# Mutations in a nanobody designed against a DUF6471 domain-containing protein

The target is a DUF6471 domain-containing protein from Sphingomonadaceae.

Target sequence: MADTEWEAKVKGLLKAELKRRNVSYAQLVEKLAAVGVVDSEPNIRNKLSRGKFTAVFLIQCLEAIGASSLRLSDG

Starting nanobody, numbered sequentially along the chain: QVQLQESGGGLVQPGGSLRLSCAASGYISSDDFMNWVRQAPGEGREWVSGITVKDGSTYYADSVKGRFTIARDNVKNTLYLLMDSLKSDDTAVYYCARAPPGEGGWRDNAYWGQGTQVTVSS

Co-folded model of the target and the binder:
């Protein structure tokens, strides 16, 4: 799988979790801040557009939105 | 070195209002996130509100939404927190914190003021 396919997969996973929970990027900034993480809405948009964010950022986002697990496939 | 000094705290009745100020000296990057963080007696620090330096976007914890307003005066290099409809649960030392965006967050890489006490008591 090419790197761009991996990037598309990881951003798709995070975007899906945000959508499932109806969390906007502005709300994500607030949720991240509540757990001690600083990011901005433009920075979040850039990260989610590119799919090049760190695993740490992914975990921080999942923690902030209250996700206890991440499903890597639909089935 | 950036120095931050908070003021405007005091004793107020429930339902009352206060305006906190944070005077910043030194360089503030356009990428910085300016924040109010509070600490109630016997509790950890709780993020309250933030404003981005670059575009002025404002953000609030759910516990203060609709009651508190954050603002920044670029000319005076001053951060404000207008607090309305105060409740006893708002009693805390309020800190101004400057943090660059990044993985460290406001807990690890922030510059902090000395804090100003807000007490909401009947």

All structures and binding effects are predicted from modelled interfaces rather than measured.

## Phenylalanine 33 to leucine

Binder Phe33 in CDR1 becomes a smaller, aliphatic leucine. Its contacts are unknown because the parent, here the starting design, cannot be placed reliably on the target. On evaluation, the mutation is predicted to hurt binding. The variant's placement is also uncertain, and the parent is kept.

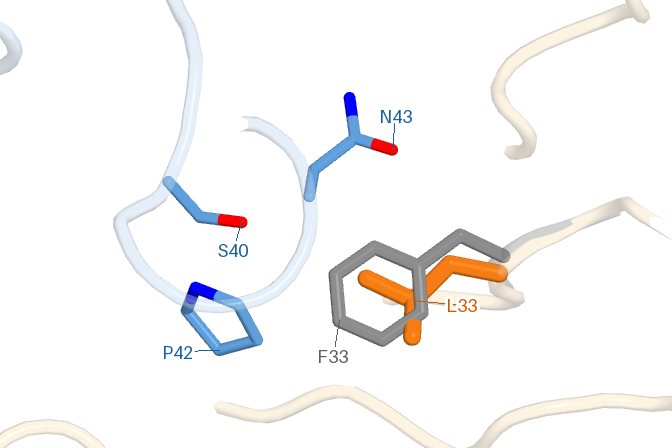
Phenylalanine 33 to leucine, with the parent overlaid on the variant's pose, the old side chain gray, the new one orange, and target Ser40, Pro42 and Asn43 blue. Throughout, dashed lines are the polar contacts of just the one model drawn; a bond that most other predictions lack is treated as absent in the text.

## Tyrosine 59 to tryptophan

Binder Tyr59 in CDR2, with no assignable partners, becomes tryptophan. Following this mutation, the complex shows impaired predicted binding, and the parent stays. A bulkier indole replaces the phenol, but no dependable pose shows whether size or the lost hydroxyl matters.

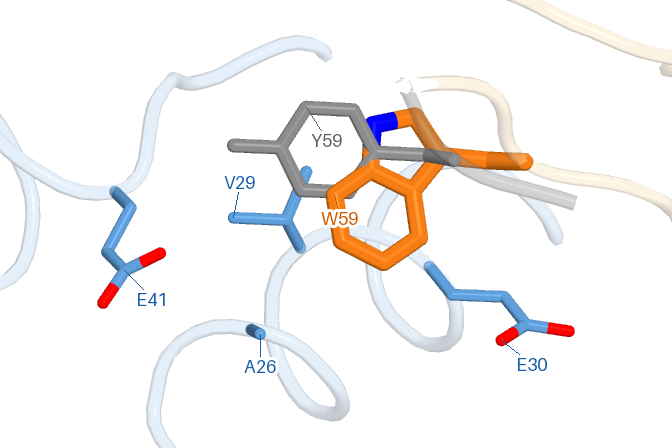
Tyrosine 59 to tryptophan, with target Ala26, Val29, Glu30 and Glu41.

## Phenylalanine 33 to tryptophan, alanine 99 to valine and glycine 104 to lysine

This variant enlarges binder Phe33 in CDR1 and Ala99 and Gly104 in CDR3, none of which has defined contacts. Introducing the three mutations gives essentially no shift in predicted binding, and none is adopted. The pose remains unsettled, and the individual effects could be small or could cancel.

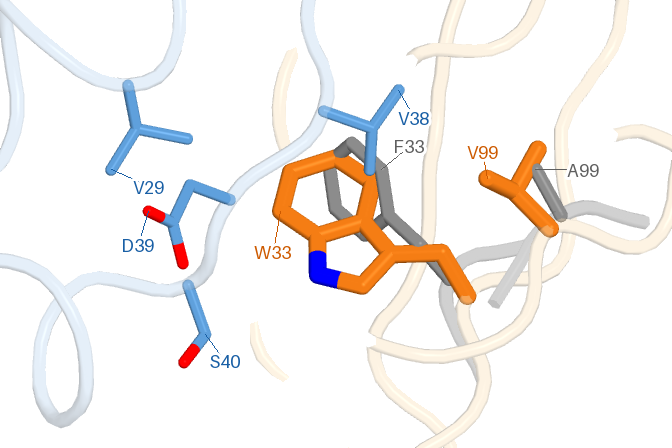
Phenylalanine 33 to tryptophan and alanine 99 to valine, with target Val29, Val38, Asp39 and Ser40.

## Tryptophan 106 to glutamine

Binder Trp106 in CDR3, its contacts undetermined, becomes a flexible, polar glutamine. The mutation is computed to hurt binding and is dropped. Loss of a broad aromatic surface may contribute, although no reliable pose confirms this.

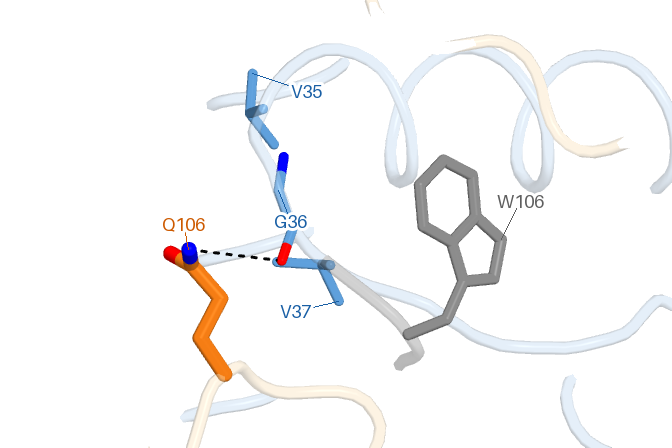
Tryptophan 106 to glutamine, with target Val35, Gly36 and Val37 and the parent overlaid on the variant's pose.

## Phenylalanine 33 to histidine, glycine 102 to alanine and glycine 105 to leucine

Binder Phe33 takes a more polar ring, while CDR3 Gly102 and Gly105 acquire side chains; none has known partners. With these mutations, the modelled complex shows impaired binding, so the parent stands. Placement is still ambiguous, and the decline cannot be assigned to one mutation.

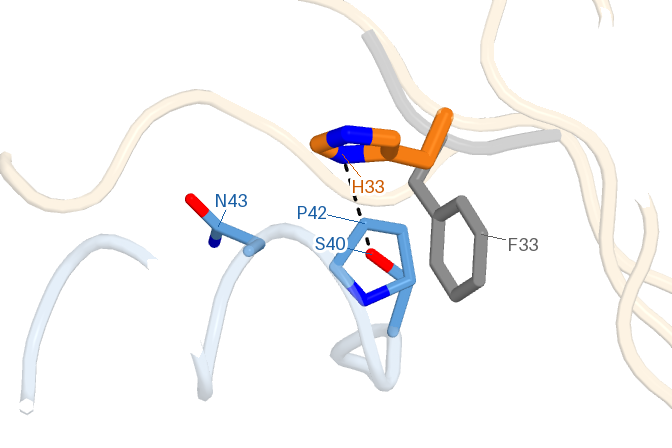
Phenylalanine 33 to histidine, with target Ser40, Pro42 and Asn43 and the parent overlaid.

## Arginine 107 to tyrosine

Binder Arg107 in CDR3, without established contacts, trades its positive charge for an aromatic ring. Introducing tyrosine gives a decline in predicted binding, and arginine is retained. No trustworthy interface emerges to explain the result.

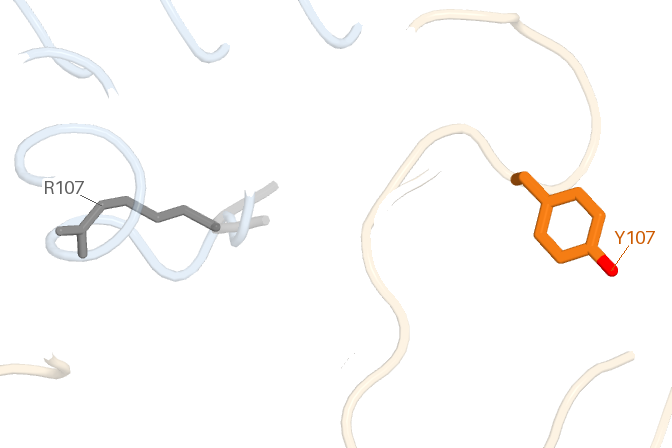
Arginine 107 to tyrosine, with the parent overlaid and no target residue near enough to draw.

## Phenylalanine 33 to methionine

Binder Phe33, its partners still undefined, becomes a flexible methionine. Evaluation predicts that this hurts binding, and the parent is kept. The pose is unresolved, but the similar result with leucine suggests that hydrophobicity alone does not replace the ring.

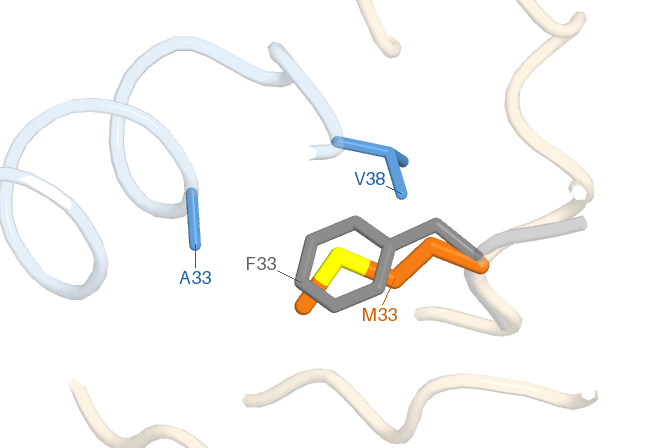
Phenylalanine 33 to methionine, with target Ala33 and Val38 and the parent overlaid.

## Proline 100 to glycine

Binder Pro100 in CDR3, with no known contacts, becomes glycine. After this mutation, the complex shows weaker predicted binding, and proline stays. Glycine may leave the loop too mobile, though the variant has no settled pose against which to check this.

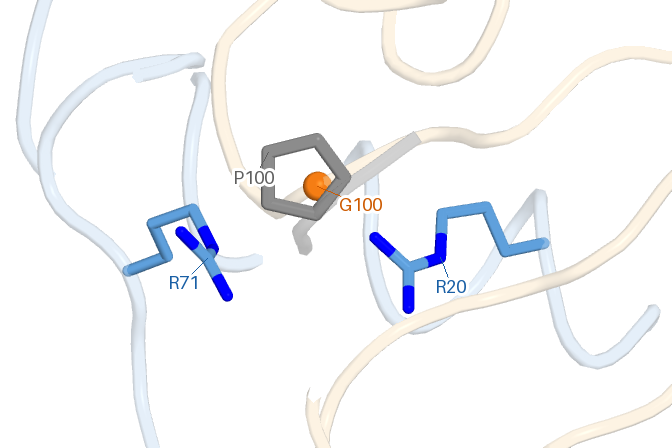
Proline 100 to glycine, with target Arg20 and Arg71 and the parent overlaid.

## Arginine 107 to leucine

Binder Arg107, still without assignable partners, becomes a shorter, nonpolar leucine. The result is a decline in computed binding, and the parent remains. Leucine and tyrosine both remove a charge, which may matter, but the uncertain pose identifies no partner for it.

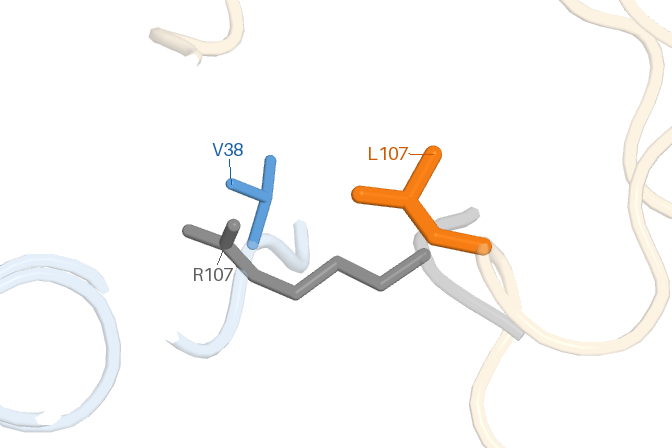
Arginine 107 to leucine, with target Val38 and the parent overlaid.

## Tryptophan 106 to tyrosine

Binder Trp106, whose contacts remain unknown, becomes a smaller aromatic residue that can still donate a hydrogen bond. When evaluated, tyrosine hurts predicted binding and is discarded. Those shared features appear insufficient, although the variant cannot be positioned with confidence.

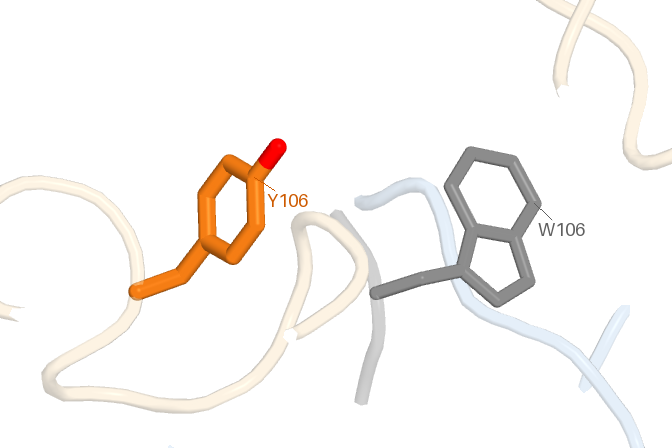
Tryptophan 106 to tyrosine, with the parent overlaid and no target residue within drawing distance.

## Tryptophan 106 to phenylalanine

The same binder tryptophan becomes phenylalanine, a ring with no polar group. Following this mutation, the modelled complex shows impaired binding, and Trp106 stays. The pose is again unreliable, but glutamine, tyrosine and phenylalanine together suggest a preference for the indole itself.

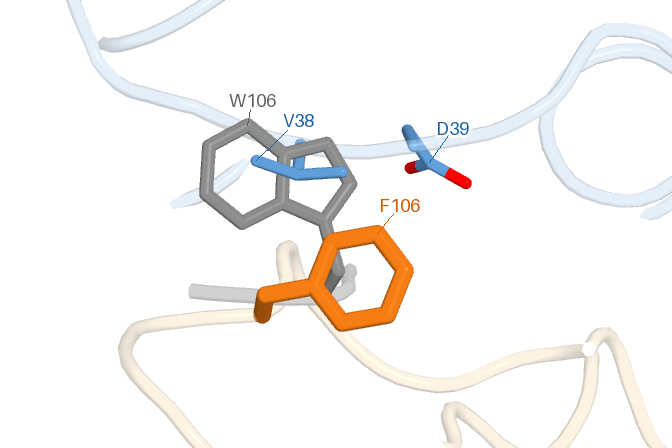
Tryptophan 106 to phenylalanine, with target Val38 and Asp39 and the parent overlaid.

## Aspartate 31 to asparagine, proline 100 to serine and glycine 105 to lysine

Binder Asp31 in CDR1 loses its negative charge, while in CDR3 Pro100 loses its ring and Gly105 gains a long, basic side chain. None has defined contacts in the parent. Introducing these mutations gives an improvement in predicted binding, and the variant becomes the parent.

The binder now adopts a credible pose. Its Asn31 makes no consistent target contact, Ser100 grazes target Val38, and Lys105 just reaches target Gly36. These marginal contacts do not explain the gain. Altered loop shape or net charge may contribute, but no single mutation can be credited.

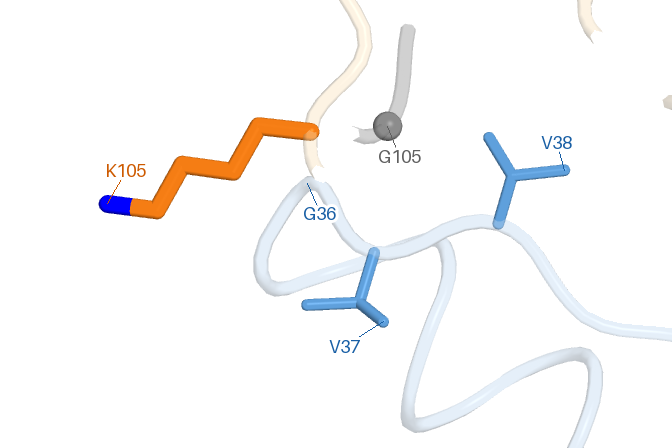
Glycine 105 to lysine, with target Gly36, Val37 and Val38.

## Tyrosine 59 to phenylalanine, proline 101 to alanine and tryptophan 106 to leucine

In the new parent, binder Tyr59 rests against target Ala26, Val29 and Glu30 and hydrogen-bonds to Glu41. Binder Pro101 in CDR3 lies along target Val38, Asp39 and Ser40. Binder Trp106 covers target Gly36 and Val38, hydrogen-bonds to the Ala33 backbone, and shares a main-chain hydrogen bond with Gly36. The three become phenylalanine, alanine and leucine, respectively.

The combination is predicted to hurt binding severely and is not carried forward. The variant no longer has a defined pose. Removing a hydroxyl, a backbone constraint and an indole plausibly weakens several anchors at once, but their contributions cannot be separated.

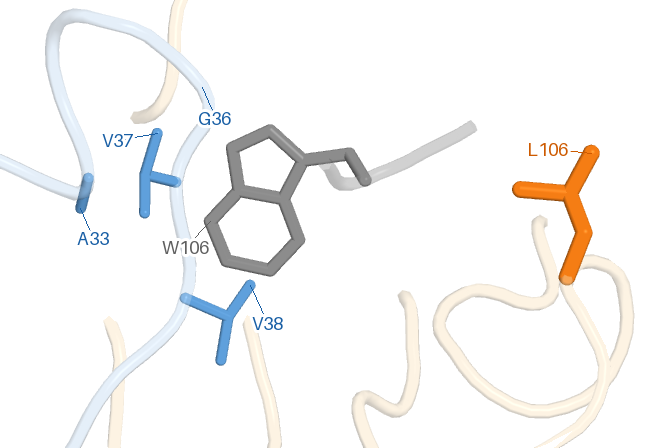
Tryptophan 106 to leucine, with the variant overlaid on the parent's pose beside target Ala33, Gly36, Val37 and Val38.

## Lysine 105 to leucine

Binder Lys105, in glancing contact with target Gly36, becomes leucine. Following this mutation, the complex shows improved predicted binding, and the variant becomes the parent.

Leu105 sits more fully against Gly36. Glycine leaves the target backbone exposed, and a compact nonpolar side chain probably covers it better than a mobile, charged one. Leucine at this position was also part of an earlier, unfavorable triple mutant, so a combined result is a poor guide to how one mutation behaves in another background.

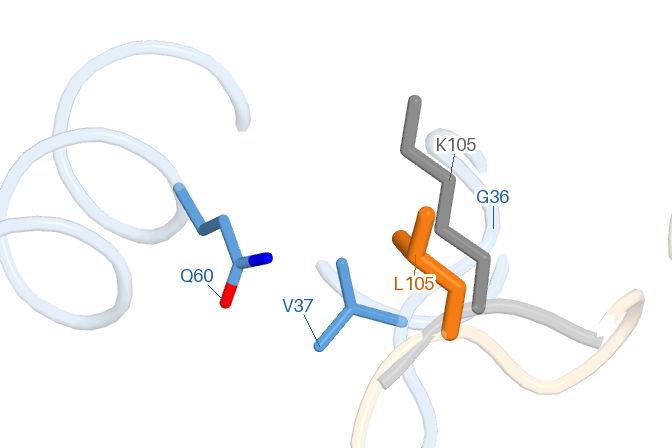
Lysine 105 to leucine, with target Gly36, Val37 and Gln60.

## Tyrosine 59 to leucine

Binder Tyr59, which lies on the target helix at Ala26, Val29 and Glu30 and hydrogen-bonds to Glu41, becomes leucine. Introducing this mutation gives a large decline in predicted binding, and the parent is kept.

The binder can no longer be placed reliably. Leucine supplies neither a flat ring for the helix nor a donor for the carboxylate. Given the earlier decline with tryptophan, the site probably favors the particular size and hydroxyl position of tyrosine.

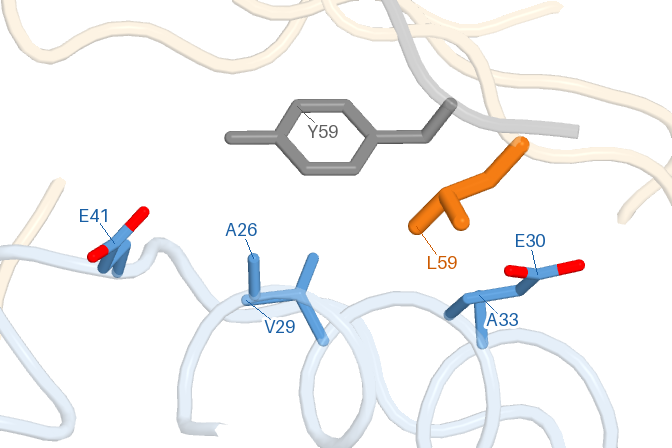
Tyrosine 59 to leucine, with target Ala26, Val29, Glu30, Ala33 and Glu41.

## Asparagine 35 to methionine

Binder Asn35 in CDR1, which has no persistent target contact, becomes methionine. On evaluation, the mutation greatly helps predicted binding, and the variant becomes the parent.

Met35 only brushes target Val38, but binder Trp106 regains its hydrogen bond to the target Ala33 backbone, which is absent in the immediate parent. The direct contact seems too light to account for so large a gain. Methionine may instead provide a more hydrophobic setting around Val38 and help seat CDR3.

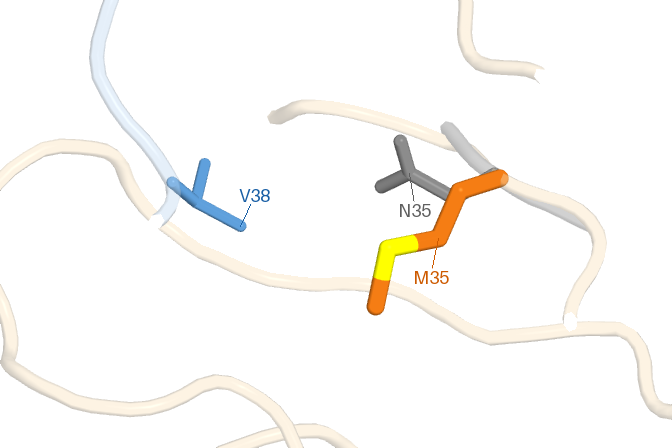
Asparagine 35 to methionine, with target Val38.

## Proline 101 to serine

Binder Pro101, nestled against target Val38, Asp39 and Ser40, becomes serine. Following this mutation, the modelled complex shows strongly impaired binding, and proline is retained.

Ser101 only skims those residues and target Asn43. Binder Gly104 gains a main-chain hydrogen bond with target Val38, which does not offset the loss. Proline likely provides both a close-fitting surface and a rigid loop geometry that serine lacks.

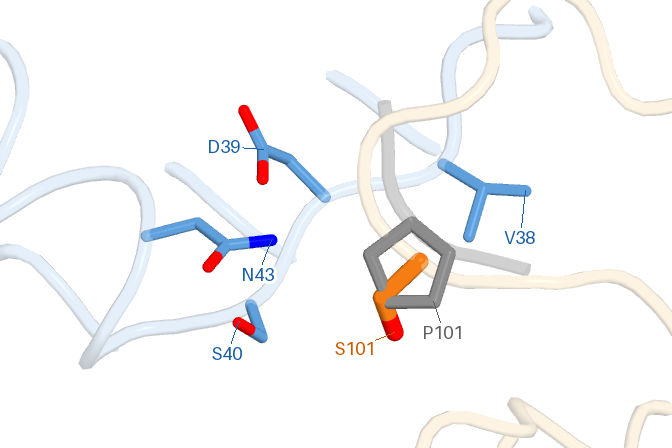
Proline 101 to serine, with target Val38, Asp39, Ser40 and Asn43.

## The resulting design

The best design overall is: QVQLQESGGGLVQPGGSLRLSCAASGYISSNDFMMWVRQAPGEGREWVSGITVKDGSTYYADSVKGRFTIARDNVKNTLYLLMDSLKSDDTAVYYCARASPGEGLWRDNAYWGQGTQVTVSS

Relative to the start, it carries aspartate 31 to asparagine, asparagine 35 to methionine, proline 100 to serine and glycine 105 to leucine. Its predicted binding is far better than that of the starting design, and its interface is modelled with moderate confidence.

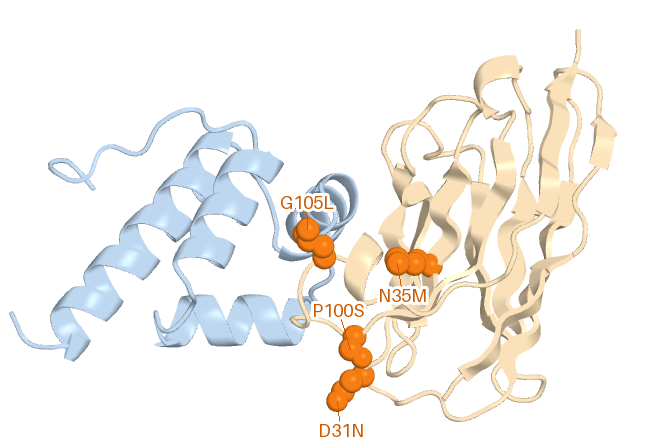
The whole final complex, with the target pale blue, the binder pale orange and side chains that differ from the start as orange spheres.

## What the predictions favor

On the target's helical surface, the predictions favor tyrosine at binder position 59, with its ring against target Ala26, Val29 and Glu30 and a hydrogen bond to Glu41. The framework also contributes, although these positions are untested. Binder Trp47 leans on target Glu30, Ala33 and Ala34, and Glu30 accepts a hydrogen bond from the binder's Tyr60 backbone and forms a salt bridge with its Lys65.

Along the target loop from Gly36 to Ser40, they favor nonpolar coverage combined with hydrogen bonds to the backbone. Binder Phe33, Ala99, Pro101 and Trp106 gather around target Val38, while the main chains of binder Gly102 and Trp106 pair with those of target Val38 and Gly36, respectively. The preferred binder has a rigid proline at 101, an indole at 106 and probably a hydrophobic aromatic residue at 33. Both individually demonstrated gains, Met35 and Leu105, place a hydrophobic side chain where a polar one made little or no contact.

The predictions argue against replacing binder Tyr59, Pro101 or Trp106. Less securely, since those variants lack defined poses, they also disfavor leucine or methionine at 33, glycine at 100, and tyrosine or leucine at 107.